Biochemist: The target is a DUF1797 family protein from Planococcaceae: MQVDHIKAFLETMCEYNTTRINQVFTSEEGHSLSIRCLPDTRTFEITDSQTQEIRYNDSVEETAEYVIAFLASHNFSSNS

The starting nanobody, numbered sequentially, is: EVQLVESGGGLVQPGGSLRLSCAASGRIFGIMLVAWFRQAPGQEREFVAGISWVADNTLYADSVRGRFTNSRDNSKNTLYLQMNSLRAEDTAVYYCAAKALVRRYRGGPVFAFAYWGQGTLVTVSS

Computed backbone of the complex, before any changes:
């Protein structure tokens, strides 16, 4: 998934997200990030589903770059 | 230049179902996501549902969550909106719209819903 697709989706998510809807981005290895836009903010809450680590970021661009880097780092098993 | 053509609207009783289709053609590789909007007479256009062009991620307005389902058939470049448990307040013209990259500045991309279908009327009436 290219970074522009992720940026456009994240932008739309905050623009029209009226509840706590998480979106999941999954690597070929099955590692995933769960992301929502916090209500009444433009802040992304980013949860690593395997480690449960949580990050916050106010930037669509930085969040999209983080998603891309995450998926790339967990993409070495090649077959899923 | 993306063309979107909606179909599947009609008259249905409350509690009924309809499936809308949105067929995409043209420069479709530039599409980031597709969304359904609706507009009732005298109302502002409102977001209904969205789906990523390349992934399975979907968005739903609170008023339709659990009743409406987005899906995509990549072999036909067609998106579907399955509408169940329809209510009178769902009566509207439904539009399919594509969000695309419209400009890139030094500070990053600008996306907009630049391509719209003609609309298909859904009437929910007893």
């Amino acid at each position: 998934m290219q970074v522009d697709h992720i940026k456009a989706f994240l932008e739309t998510m905050c623009e029209y997200n009226t509840t706590r809807i998480n979106q999941v981005f999954t690597s070929e290895e099955g590692h995933s990030l769960s992301i929502r836009c916090l209500p009444d903010t433009r802040t992304f809450e980013i949860t690593d589903s395997q480690t449960q680590e949580i990050r916050y970021n106010d930037s669509v661009e930085e969040t999209a770059e983080y998603v891309i880097a995450f998926l790339a780092s967990h993409n070495f098993s090649s077959n899923s | 230049e993306v063309q979107l053509v909606e179909s599947g609207g009609g008259l249905v009783q409350p509690g009924g179902s309809l499936r809308l289709s949105c067929a995409a053609s043209g420069r479709i590789f530039g599409i980031m996501l597709v969304a359904w909007f609706r507009q009732a007479p005298g109302q502002e256009r409102e977001f209904v549902a969205g789906i990523s062009w390349v992934a399975d991620n979907t968005l739903y307005a609170d008023s339709v969550r659990g009743r409406f389902t987005n899906s995509r058939d990549n072999s036909k470049n067609t998106l579907y909106l399955q509408m169940n448990s329809l209510r009178a307040e769902d009566t509207a013209v439904y539009y399919c719209a594509a969000k695309a990259l419209v400009r890139r500045y030094r500070g990053g991309p600008v996306f907009a819903f630049a391509y719209w279908g003609q609309g298909t009327l859904v009437t929910v009436s007893s």

Structural biologist: Every structure and binding effect here is predicted by computer, not measured in a laboratory.

Biochemist: What do A55L, L59F and G107L do together?

Structural biologist: The mutant is less likely to bind, by the model. In CDR2, Leu55 reaches the target's Ile6 and Phe25, while Phe59 trades the target's Met13 and Gln23 for Ile21. Position 107 in CDR3 makes no lasting contact either way. No single mutation can be blamed, and the parent sequence stays.

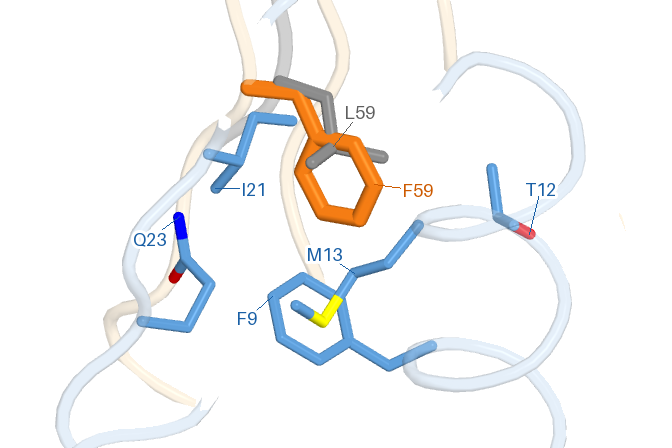
L59F near target Phe9, Thr12, Met13, Ile21 and Gln23, with the old side chain gray, the new orange and the target blue. In every panel, a dashed line is a polar contact in that particular model; the text goes by what most predictions agree on, which may be fewer bonds.

Biochemist: And M32L, in CDR1?

Structural biologist: Predicted binding is about the same. Leucine, similarly sized and nonpolar, covers the target's Asp4, His5 and Ala8 as methionine does. Met32 stays.

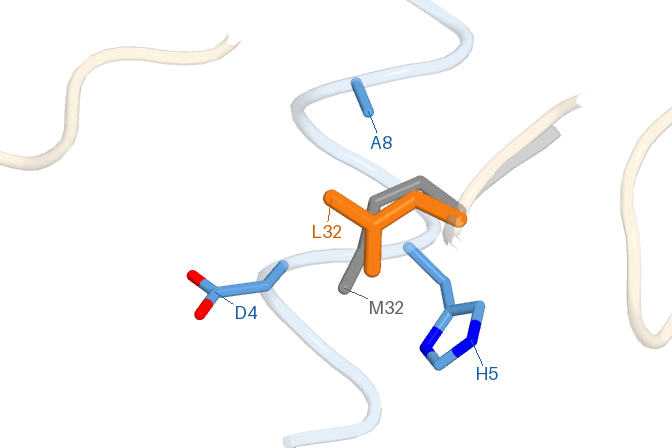
M32L beside target Asp4, His5 and Ala8.

Biochemist: What about L33V, L59G and R104K?

Structural biologist: By the model, this mutant is more likely to bind, and it becomes the parent sequence. Val33 exchanges the target's Thr12 for Phe9, Gly59 gives up leucine's packing, and Lys104 loses arginine's salt bridge to target Asp4. Meanwhile, framework Glu46 and Phe47 engage target Thr19. Removing bulk may let the framework settle closer, but the mutations' effects cannot be separated.

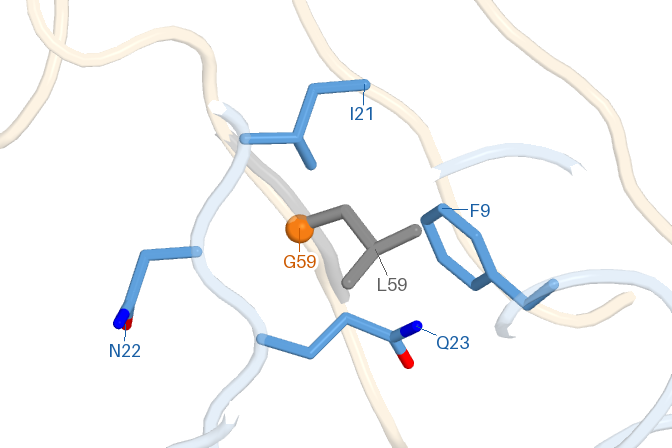
L59G near target Phe9, Ile21, Asn22 and Gln23, with the old binder overlaid on the new pose.

Biochemist: How does V33Q fare?

Structural biologist: It is far less likely to bind, by the model, and has no reliable placement. Valine rests against the target's Ala8 and Phe9, a nonpolar patch that probably suits a polar amide poorly. Val33 stays.

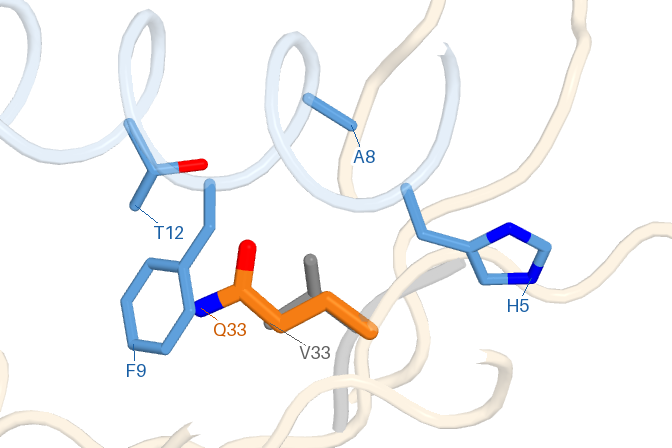
V33Q overlaid on the earlier pose, near target Ala8 and Phe9.

Biochemist: What happens with I31H, in CDR1?

Structural biologist: The predicted chance of binding falls sharply, and the docking becomes uncertain. Ile31 hydrogen-bonds to target His5 through its backbone, which histidine could also do, so the contacts don't explain this. Ile31 remains.

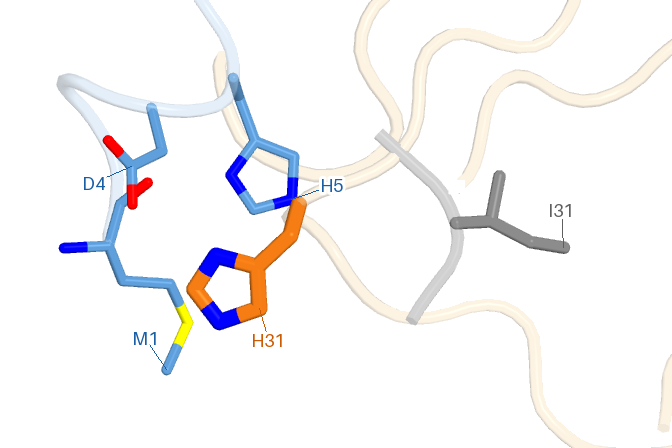
I31H overlaid on the earlier pose, near target Met1, Asp4 and His5.

Biochemist: And F113D, in CDR3?

Structural biologist: The model makes binding much less likely and finds no dependable pose. Phe113 lies against the target's Thr12 and Tyr16. Aspartate removes that aromatic surface and would probably bury a charge, so phenylalanine stays.

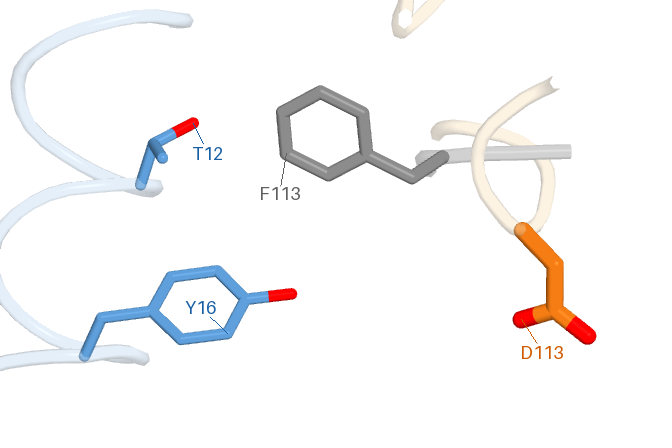
F113D beside target Thr12 and Tyr16.

Biochemist: What does S52W do in CDR2?

Structural biologist: This mutant is also far less likely to bind, by the model, with no clear docking. Serine only grazes the target's His5 and Phe9, yet the gap may be too small for tryptophan. The parent sequence is unchanged.

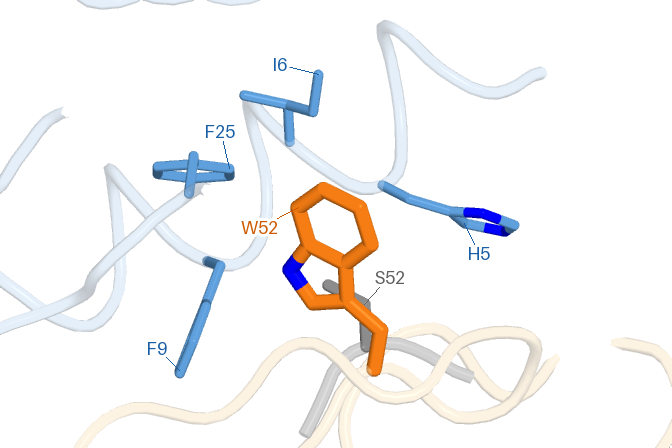
S52W near target His5, Ile6, Phe9 and Phe25.

Biochemist: And S52D?

Structural biologist: Binding becomes more likely, by the model. Aspartate lies against target His5 and hydrogen-bonds to it, plausibly because a short carboxylate pairs well with the imidazole ring. Asp52 is carried forward, although the binder loses hydrogen bonds from Ile31 and Asn57 and a salt bridge from Asp62.

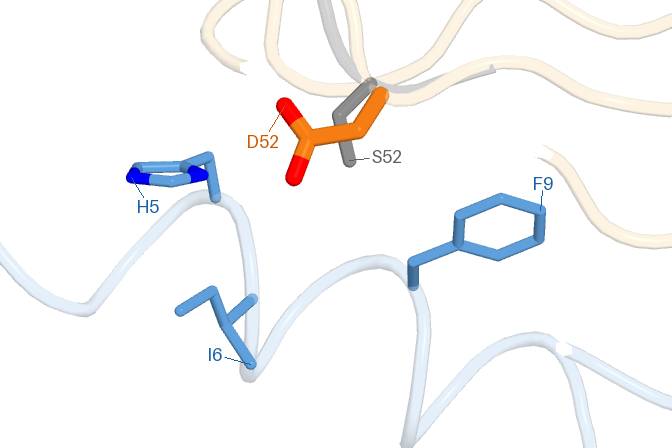
S52D near target His5, Ile6 and Phe9.

Biochemist: What about G50F, also in CDR2?

Structural biologist: The model rates it far less likely to bind. Glycine just brushes target Phe9, whereas phenylalanine contacts Phe9, Thr12, Met13 and Thr19. However, the pose shifts, and the binder's Val33 and Phe47 lose target Phe9. The ring seems to disrupt the existing fit, so Gly50 stays.

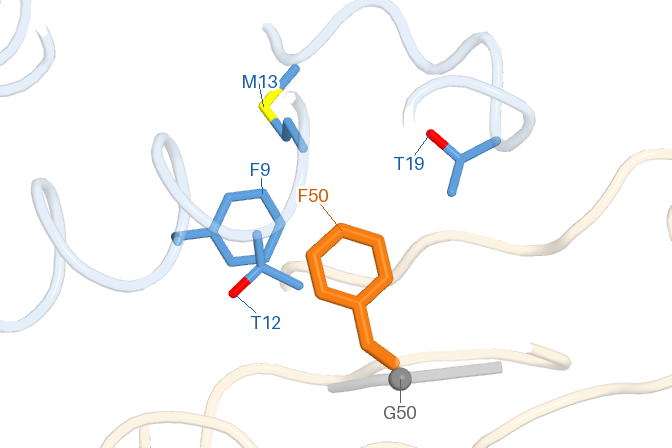
G50F near target Phe9, Thr12, Met13 and Thr19, with the old binder overlaid on the new pose.

Biochemist: How does G59K do?

Structural biologist: Binding is much less likely, by the model, which cannot place the mutant reliably. Gly59 skims the target's Phe9, Ile21, Asn22 and Gln23, where a long, charged side chain may be hard to accommodate. Glycine is kept.

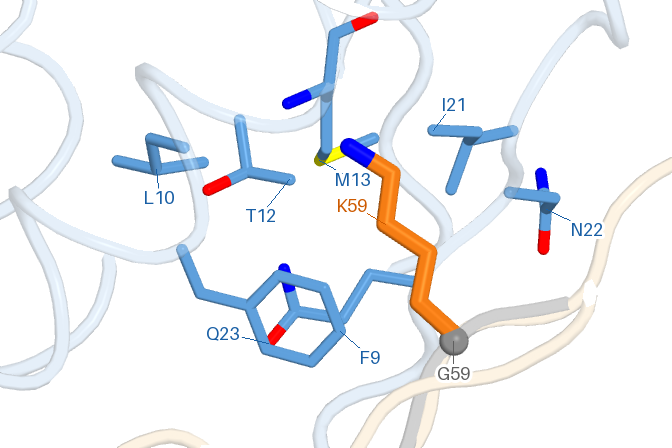
G59K overlaid on the earlier pose, near target Phe9, Ile21, Asn22 and Gln23.

Biochemist: And D52N?

Structural biologist: The predicted likelihood of binding drops steeply, leaving no trustworthy pose. Asparagine matches aspartate in size and can hydrogen-bond, but is neutral, suggesting that charge matters beside target His5. Neutral serine is tolerated in an earlier parent sequence, though, so charge may not be the whole explanation. Asp52 stays.

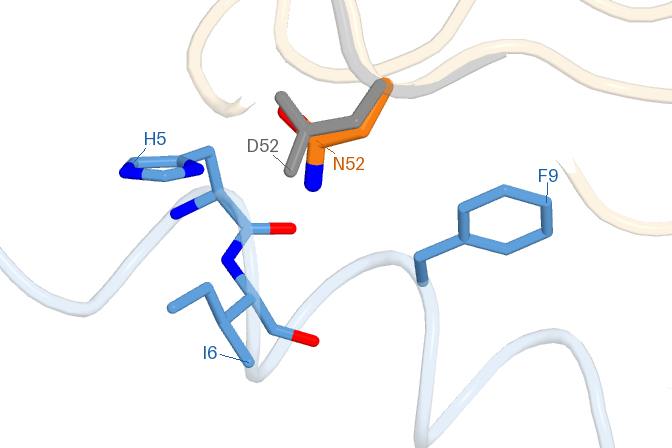
D52N overlaid on the earlier pose, near target His5, Ile6 and Phe9.

Biochemist: What comes of V33M?

Structural biologist: It is more likely to bind, by the model, and becomes the parent sequence. Methionine keeps the target's Phe9 and exchanges Ala8 for Thr12. The binder's Met32 backbone and Asn57 gain hydrogen bonds to target His5 and Gln23, respectively, and its Ala55 meets target Met1. Since similarly long glutamine fares badly, nonpolar character probably matters alongside reach.

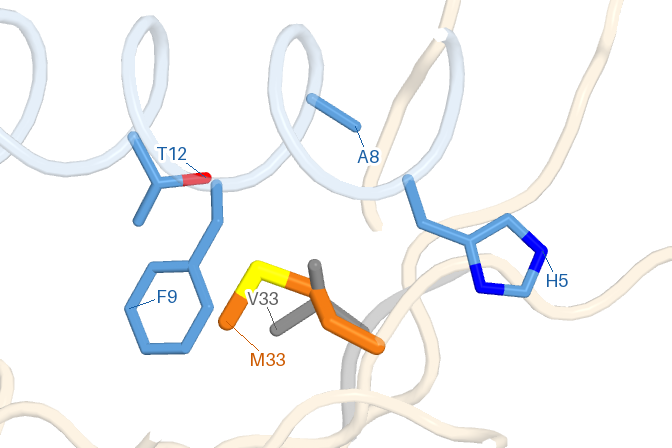
V33M near target His5, Ala8, Phe9 and Thr12.

Biochemist: And I31T?

Structural biologist: By the model, binding is far less likely. Both residues only graze target His5, though the binder's Ala55 loses target Met1. The contacts explain little. With histidine also disfavored, isoleucine may support the loop's shape, and it stays.

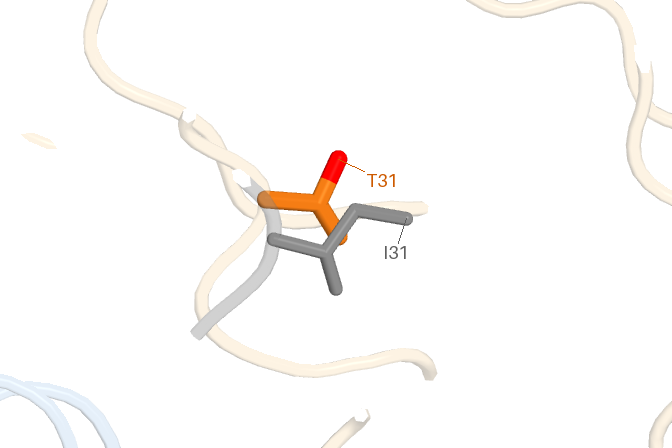
I31T, with no target residue close enough to be drawn.

Biochemist: What about M32H, G50I and K99R together?

Structural biologist: That mutant is much less likely to bind, by the model, and its pose is unresolved. It alters Met32's cover of target Asp4, His5 and Ala8, adds bulk near target Phe9, and replaces CDR3's Lys99, which salt-bridges target Glu11 and hydrogen-bonds to Thr12 and the Ala8 backbone. Any of these could be responsible, and none is kept.

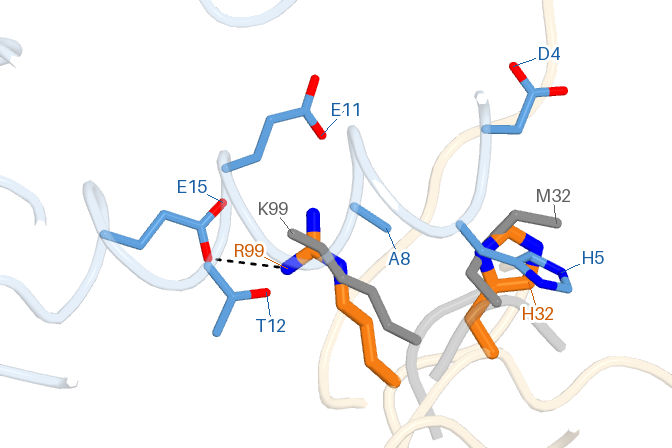
K99R and M32H near target Asp4, His5, Ala8, Glu11, Thr12 and Glu15.

Biochemist: How about P109I, in CDR3?

Structural biologist: The model sees little change in the chance of binding. Either side chain only brushes target Asp4, so the position looks peripheral. Pro109 stays.

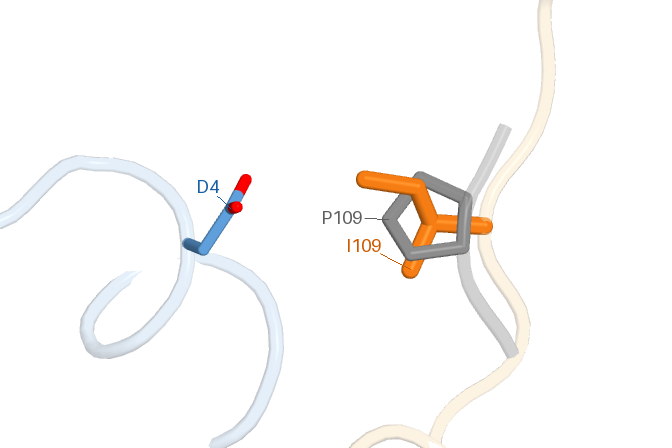
P109I near target Asp4.

Biochemist: And N57I, in CDR2?

Structural biologist: Binding becomes far less likely, by the model. Isoleucine still touches the target's Gln23 and Phe25 but cannot make asparagine's hydrogen bond to Gln23, and binder Ala55 loses target Met1. The amide probably helps position the loop, so Asn57 stays.

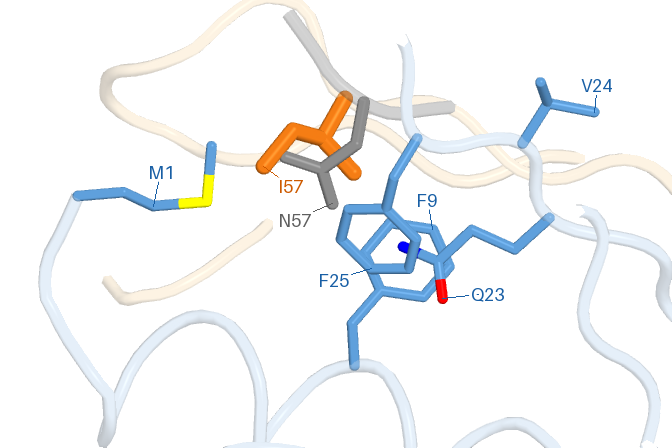
N57I near target Gln23, Val24 and Phe25.

Biochemist: Which design is best overall?

Structural biologist: The one carrying L33M, S52D, L59G and R104K, which has a confidently predicted interface and is far more likely to bind than the start, by the model: EVQLVESGGGLVQPGGSLRLSCAASGRIFGIMMVAWFRQAPGQEREFVAGIDWVADNTGYADSVRGRFTNSRDNSKNTLYLQMNSLRAEDTAVYYCAAKALVRKYRGGPVFAFAYWGQGTLVTVSS

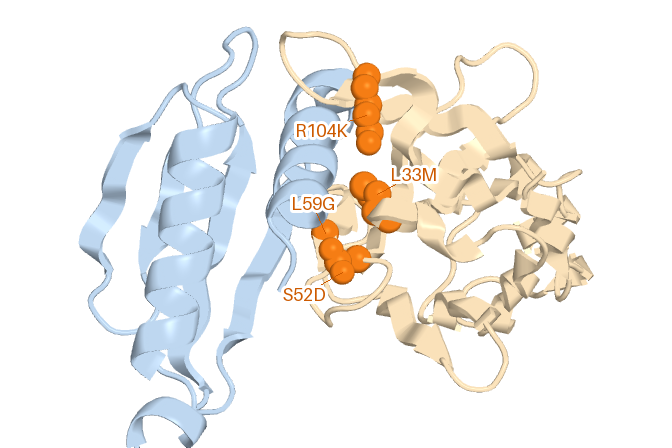
The final complex, with the target pale blue, the binder pale orange and side chains that differ from the start as orange spheres.

Biochemist: So what does this target want from a binder?

Structural biologist: Along its helix, the predictions favor nonpolar cover: binder Met32 or Leu32 over target Asp4, His5 and Ala8, Met33 against Phe9 and Thr12, and Phe113 against Thr12 and Tyr16. Framework Phe37 and Phe47 also meet target Tyr16, and CDR3's Phe111 meets Asp4 and Ala8.

The favored polar partners are binder Asp52 for target His5 and Asn57 for Gln23, while Lys99 pairs with Glu11 in the final model. Binder Thr58, Tyr60 and Asp62 form backbone hydrogen bonds along the target from Thr19 to Val24.

In the binder, the predictions favor keeping Ile31, Gly50 and Gly59. They argue against large rings at 50 or 52, asparagine at 52, lysine at 59, isoleucine at 57, and polar or charged replacements at 31, 33 and 113.